Researcher: This site on an S26 family signal peptidase from an unclassified Vibrio mixes greasy side chains with polar groups across loops and short helices. How can a nanobody cover the former while satisfying the latter?

The target sequence is ERGAVYAFQAKNMQPFYKDGTRMVKILTGMPGDKVEINDKWKITVNGDVVGEGLQLAGKLHLPESHFYGKTTLKENNYWFMGKSPFSFDSRYWGTGKNDQIIGRASPMF

The starting nanobody is EVQLVESGGGLVQAGGSLRLSCVASGIPNFLGIMAWYRQPPGNERDWVATIISGRTYEADSVKGRFTVSRDNAKNTLYLQMNSLEPEDTATYYCWDMYRGIWGQGTLVTVSS

Structure prediction before any mutation:
């Protein structure tokens, strides 16, 4: 469900995470959605801002412009974002696949 | 459309060396997080090495023997493999993390 918090497992993200490492992020994009990262550092899904900033680009030794672009999510591709400006999420590592999704994470209350 | 094509695999004697290449096509900005993975026959795909800009990271099993590098002008990722062992036998894959793209793989067979 778009906007829900999911637990999912890392895959092919070495050396940042071993495969199977569990992460919690917000699912913000689903297959068919249009994702854009623009030169104002806004990350949008179907025109709606889901995140701002490329704060980790410097730590990766990459220019912010490396991440700009538009894409339509293909089958089995999902876009995950965290709320923190320092979240290491889809803006840097791209999409997660369906088989990486462990399940919906419940709110504390 | 971006594609990754590996080459340089083959049959080599233990103790030998090979250099693998991965050429990116489709006019990419080839500055991102790139990696080599390998899949030994009948086994899961294992991480070998990652390059981020000018920084490199290697799995413990290949550290000191394998070196990852890239030539951004040629959109090419390299894996220099030295002191090869039979356990290094695998299909080697290039991985572009941001784009979520694998190459087709190149087979390396190390004979004793």
């Amino acid at each position: 469900e778009r906007g829900a918090v999911y637990a999912f497992q890392a895959k092919n993200m070495q050396p940042f995470y071993k495969d199977g490492t569990r992460m919690v992020k917000i699912l913000t994009g689903m297959p068919g959605d249009k994702v854009e990262i623009n030169d104002k550092w806004k990350i949008t899904v179907n025109g709606d801002v889901v995140g701002e900033g490329l704060q980790l680009a410097g730590k990766l030794h990459l220019p912010e412009s490396h991440f700009y672009g538009k894409t339509t999510l293909k089958e089995n591709n999902y876009w995950f974002m965290g709320k923190s400006p320092f979240s290491f999420d889809s803006r840097y590592w791209g999409t997660g696949k369906n088989d990486q999704i462990i399940g919906r994470a419940s709110p504390m209350f | 459309e971006v594609q990754l094509v590996e080459s340089g695999g083959g049959l080599v004697q233990a103790g030998g060396s090979l250099r693998l290449s991965c050429v990116a096509s489709g006019i990419p900005n080839f500055l991102g997080i790139m990696a080599w993975y390998r899949q030994p026959p009948g086994n899961e795909r294992d991480w070998v090495a990652t390059i981020i800009s000018g920084r490199t990271y290697e799995a413990d099993s290949v550290k000191g023997r394998f070196t990852v590098s890239r030539d951004n002008a040629k959109n090419t990722l390299y894996l220099q493999m030295n002191s090869l062992e039979p356990e290094d036998t695998a299909t080697y894959y290039c991985w572009d993390m941001y784009r979520g793209i694998w190459g087709q793989g190149t087979l390396v067979t190390v004979s004793s």

Modeller: All structures and outcomes here are computed, so experiments might disagree. Numbering is sequential along each chain, not by antibody convention, and substitutions are always in the binder.

Researcher: Do Leu31 to Phe, Tyr57 to Val and Met97 to Leu together compromise binding relative to the start?

Modeller: No, they are a predicted improvement, and this mutant becomes the current lead. In CDR3, Leu97 keeps methionine's contacts with target Met13, Phe16 and Trp93. In CDR2, Val57 meets target Pro15 as tyrosine did. In CDR1, Leu31 grazed the target and Phe31 has no lasting contact. Less flexible leucine may suit that greasy patch, but no substitution can be credited alone.

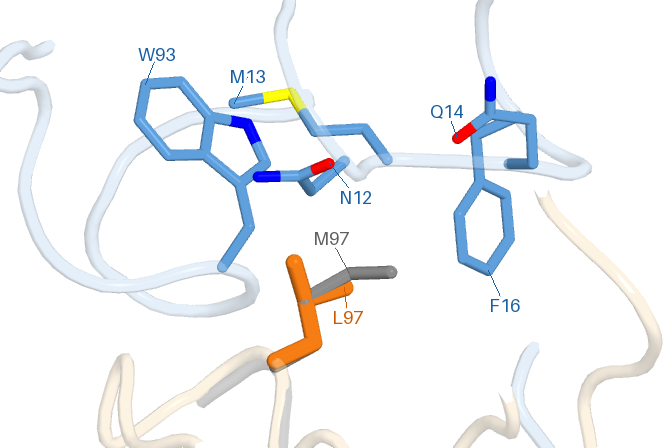
Met97 to Leu near target Met13, Phe16 and Trp93, with the old side chain gray, the new one orange and target residues blue. Only one of the repeated predictions is pictured each time, with dashes for its possible hydrogen bonds; a bond that most other predictions lack is treated as absent in the text.

Researcher: What does Ser53 to Leu, in CDR2, do to binding?

Modeller: Predicted binding falls sharply. Ser53 lies against target His61 and hydrogen-bonds to its backbone, whereas the mutant has no reliable placement. Leucine is bulkier and lacks a hydroxyl, which probably suits this polar contact poorly.

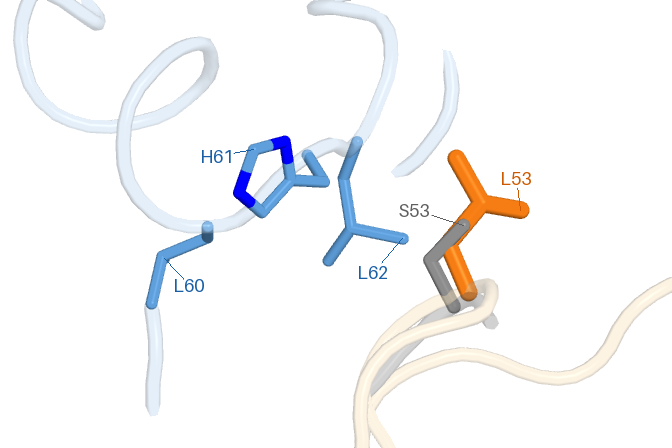
Ser53 to Leu beside target Leu60, His61 and Leu62.

Researcher: Do Gly32 to Asp, Trp95 to Tyr and Tyr98 to Ser improve binding?

Modeller: No, predicted binding is far worse, with no dependable docking. Trp95 had hydrogen-bonded to the backbone of target Asn12, Tyr98 had covered target Phe67, Tyr92, Trp93 and Gly94, and Gly32 had brushed target Leu62 and His66. Shrinking both CDR3 aromatics could cost packing, but the added charge may also matter.

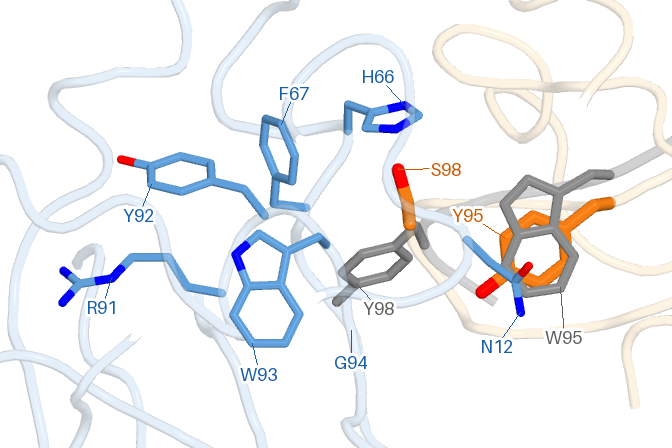
Tyr98 to Ser and Trp95 to Tyr, with target Asn12, Phe67, Tyr92 and Trp93.

Researcher: Is Tyr98 to Arg an improvement over the current lead?

Modeller: Yes, a predicted improvement, and it is carried forward. Arg98 gives up target Trp93 and Gly94, keeps Phe67 and Tyr92, and adds hydrogen bonds to the backbones of Phe67 and Arg91. Its long stem can lie against rings while its guanidinium donates to carbonyls, which plausibly explains the gain. Binder Phe30 also comes to rest on target His66.

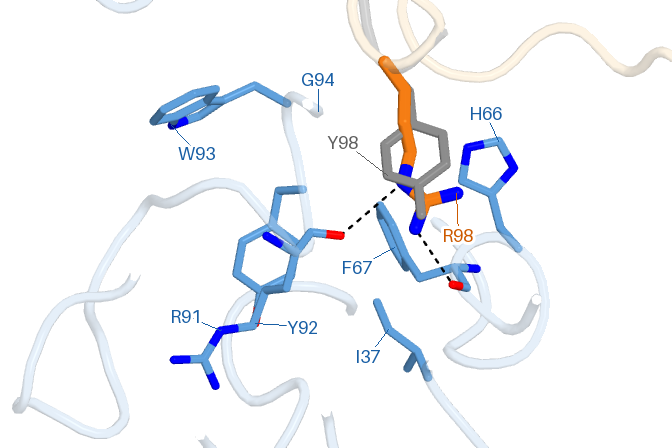
Tyr98 to Arg among target Phe67, Arg91 and Tyr92.

Researcher: Do Ile52 to Leu, Ser53 to Asn and Arg98 to Tyr compromise binding?

Modeller: Yes, severely, in the prediction. Leu52 keeps target Phe16 but loses Leu60, and Tyr98 touches target Phe67 and Tyr92 without arginine's backbone bonds. Asn53 preserves the bond to target His61, so suspicion falls more on the other two.

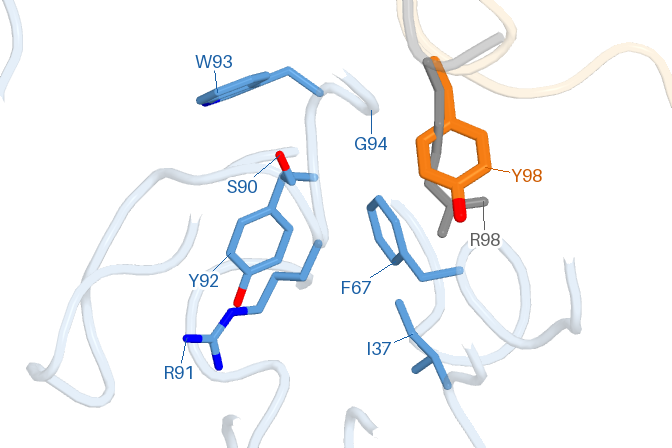
Arg98 to Tyr near target Phe67, Arg91 and Tyr92.

Researcher: How would you summarise Phe30 to Met, Ile33 to Val and Leu97 to Ile?

Modeller: Greatly reduced predicted binding. Met30 lets go of target His66, Val33 of Leu60, and Ile97 of Phe16. Binder Tyr37 also loses its hold on target Asn12 and Gln14, although binder Phe31 gains a backbone hydrogen bond to His66. All three remain hydrophobic, suggesting that reach and branching matter too.

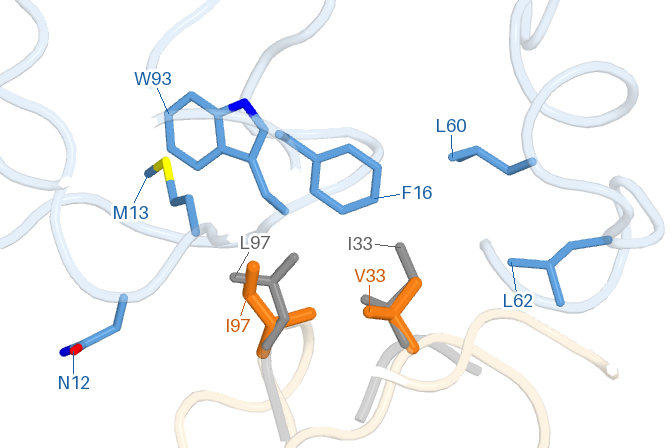
Leu97 to Ile and Ile33 to Val, with target Met13, Phe16, Leu60 and Trp93.

Researcher: Does Pro28 to Thr improve binding?

Modeller: No, it is predicted to be roughly neutral, and the current lead keeps proline. Neither residue makes lasting contact with the target from this part of CDR1.

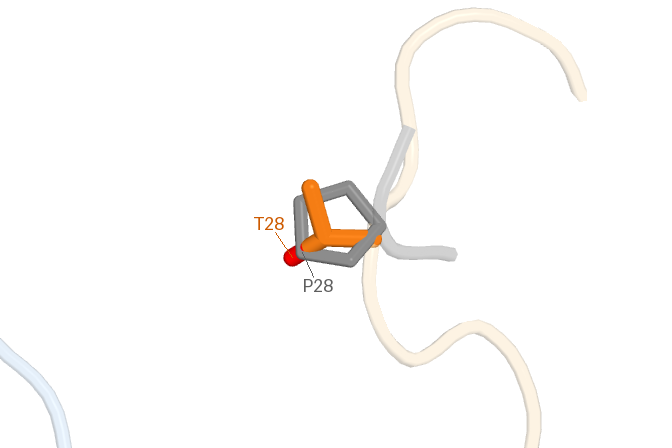
Pro28 to Thr, with no target residue close enough to draw.

Researcher: Is the mutant with Gly32 to Gln and Thr50 to Met an advance?

Modeller: No, it is a large predicted step backward, without a credible bound arrangement. Thr50, in CDR2, had hydrogen-bonded to the backbone of target Gln14 and nestled against Pro15. Methionine lacks that hydroxyl, and glutamine may crowd the space glycine left near target Leu62 and His66. Either could be responsible.

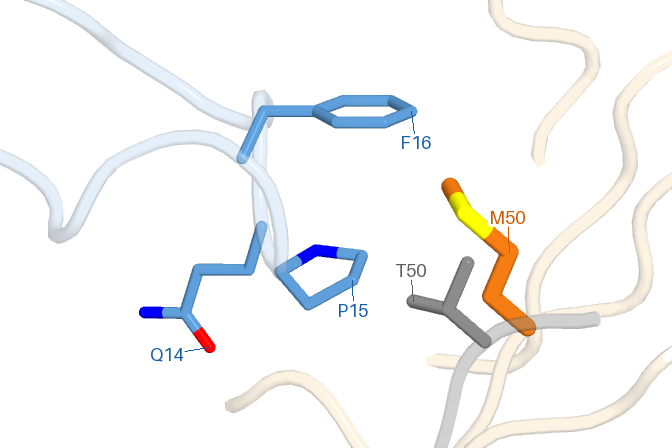
Thr50 to Met beside target Gln14, Pro15 and Phe16.

Researcher: Do Ile52 to Leu, Trp95 to Ser and Arg98 to Tyr weaken binding?

Modeller: Yes, predicted binding is much weaker, and the mutant's position is uncertain. It disturbs the residues that met target Phe16 and Leu60, Asn12, and Phe67 and Arg91. Serine cannot fill an indole's space, though its share of the damage is unknown.

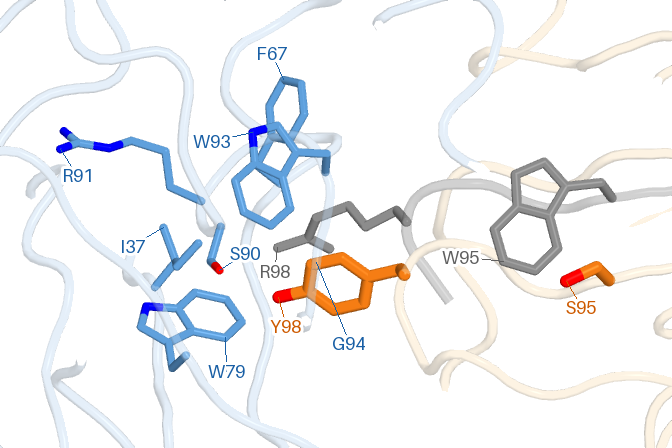
Arg98 to Tyr and Trp95 to Ser, with target Phe67, Arg91 and Trp93.

Researcher: What follows from Gly54 to Asp and Arg98 to Glu?

Modeller: A steep drop in predicted binding, with no trustworthy placement. Glutamate cannot donate to the target backbone as Arg98 did, and nearby carbonyl oxygens would probably repel it. Gly54 had no stable contact, but replacing it could strain CDR2.

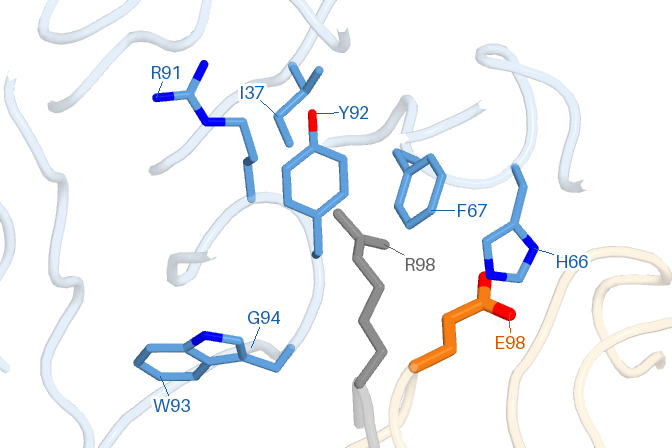
Arg98 to Glu, laid onto the earlier design's pose, near target Phe67, Arg91 and Tyr92.

Researcher: Do Gly32 to Asn and Arg98 to Lys improve binding?

Modeller: No, they make predicted binding far worse. Lys98 only skims the target, without the bonds to Phe67 and Arg91. Asn32 now meets target His66, while binder Phe30 loses it. Positive charge alone seems insufficient to replace arginine, though Asn32 clouds the comparison.

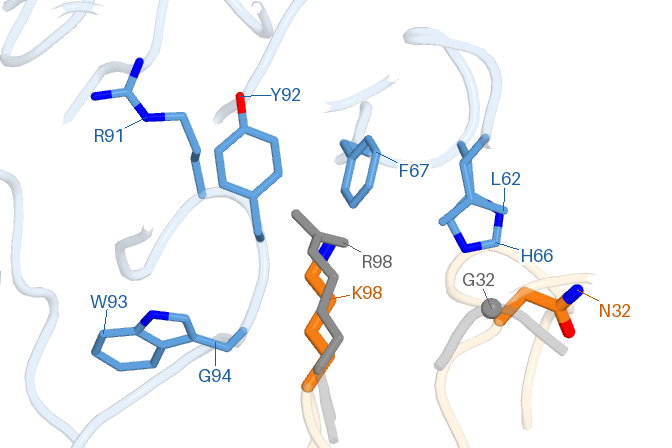
Arg98 to Lys and Gly32 to Asn, with target His66, Phe67 and Arg91.

Researcher: Does the mutant with Asn29 to Ser and Gly100 to Lys beat the current lead?

Modeller: Yes, it is a predicted improvement, and both are carried forward. Gly100 had no stable contact, whereas Lys100 reaches from CDR3 to hydrogen-bond with the backbone of target Trp93. Position 29 stays uninvolved with either residue, so lysine is the likelier contributor, though it is not isolated.

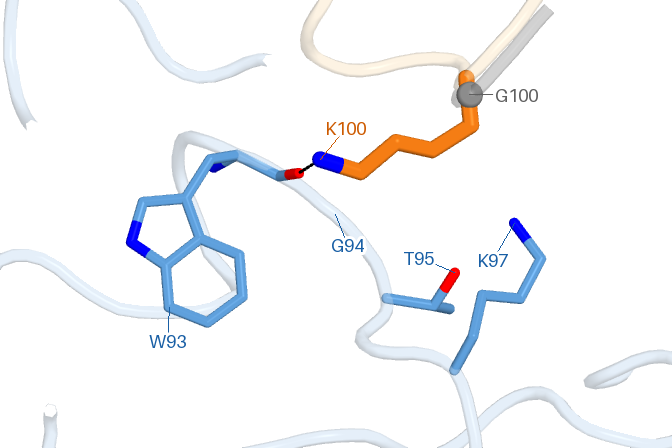
Gly100 to Lys near target Trp93, Gly94 and Thr95.

Researcher: Do Ile52 to Leu and Arg98 to His compromise binding?

Modeller: Yes, heavily, as modelled. Leu52 again loses target Leu60. His98 still touches target Phe67 but trades the Phe67 and Arg91 backbone bonds for one to Tyr92. Binder Arg55 loses target His61, and a new bond from binder Lys100 to the backbone of target Thr95 apparently cannot compensate.

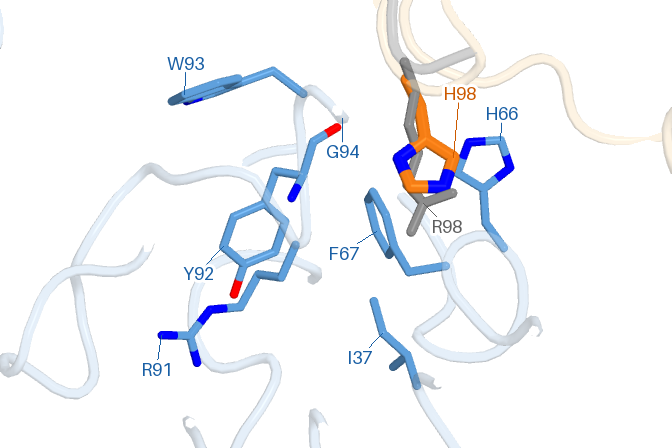
Arg98 to His among target Phe67, Arg91 and Tyr92.

Researcher: What is the consequence of Phe31 to Glu, Val57 to Thr and Lys100 to Gly?

Modeller: Reduced predicted binding. Glu31 grazes target Leu62 and His66 as phenylalanine does in the current lead, and Thr57 still meets target Pro15. The evident loss is lysine's bond to target Trp93, which supports its value, although the added polarity elsewhere may contribute.

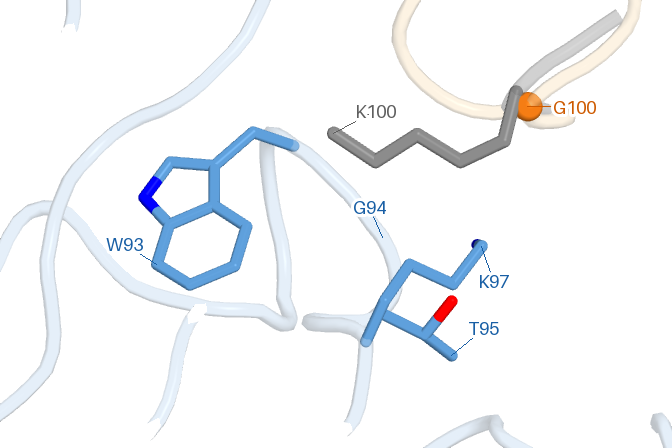
Lys100 to Gly near target Trp93, Gly94 and Thr95.

Researcher: Do Gly32 to Asn, Leu97 to Asp and Arg98 to Tyr help binding?

Modeller: No, predicted binding is far poorer, and no convincing complex emerges. Aspartate would put a charge where leucine met target Met13, Phe16 and Trp93, probably a costly burial. Arginine's backbone bonds and Gly32 go too, so the blame cannot be divided.

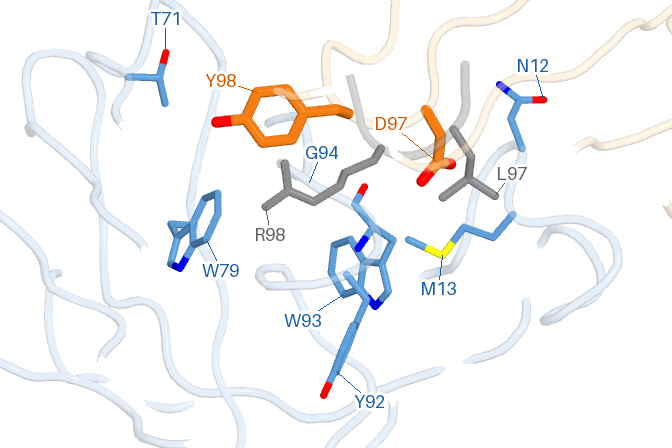
Arg98 to Tyr and Leu97 to Asp, with target Met13, Tyr92 and Trp93.

Researcher: Is Val57 to Phe an improvement?

Modeller: No, it is a major predicted setback. Valine rests against target Pro15, while the mutant has no well-defined placement. Bulk alone is a poor explanation, since the starting tyrosine also met Pro15. The contacts leave this result unexplained.

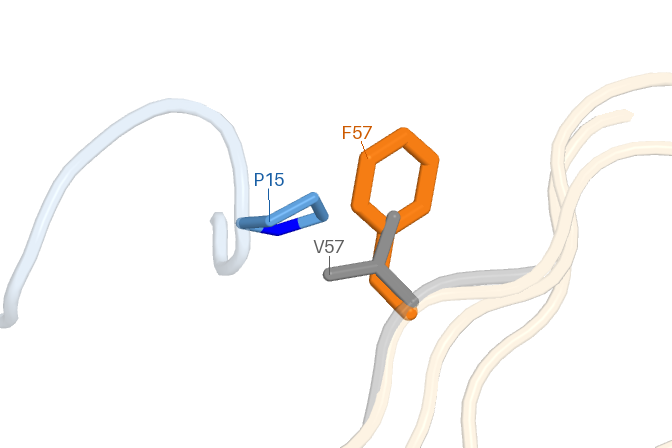
Val57 to Phe, laid onto the earlier design's pose, beside target Pro15.

Researcher: Which design comes out best, and what does this target want?

Modeller: The best carries Ser29, Phe31, Val57, Leu97, Arg98 and Lys100. It is predicted to bind far better than the start, with a confidently modelled interface.

Its sequence is EVQLVESGGGLVQAGGSLRLSCVASGIPSFFGIMAWYRQPPGNERDWVATIISGRTVEADSVKGRFTVSRDNAKNTLYLQMNSLEPEDTATYYCWDLRRKIWGQGTLVTVSS

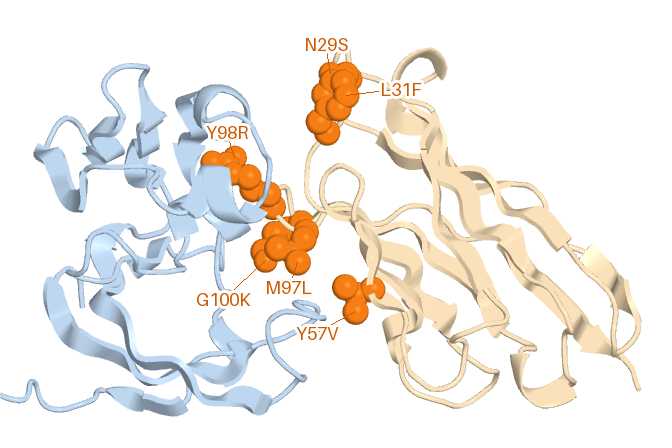
The final complex, with the target pale blue, the binder pale orange and side chains that differ from the start as orange spheres.

Modeller: The predictions favor fitted hydrophobic side chains ringed by hydrogen bonds to the target's backbone. Binder Ile33, Ile52 and Leu97 cover target Phe16, with Ile52 reaching Leu60 and Leu97 reaching Met13 and Trp93. Binder Val57 and Trp47 meet target Pro15, while binder Tyr37, Trp95 and Trp102 gather around target Asn12.

For the backbone bonds, they favor small polar binder residues, Thr50 and Ser53, at target Gln14 and His61, and long donors, Arg98 and Lys100, at target Phe67, Arg91 and Trp93. Arg98 has the clearest support.

They disfavor leucine at binder position 53 and phenylalanine at 57. Less certainly, because these come in combinations, they argue against replacing Gly32 or Trp95, reshaping the side chains around target Phe16, and putting acids at binder positions 97 or 98.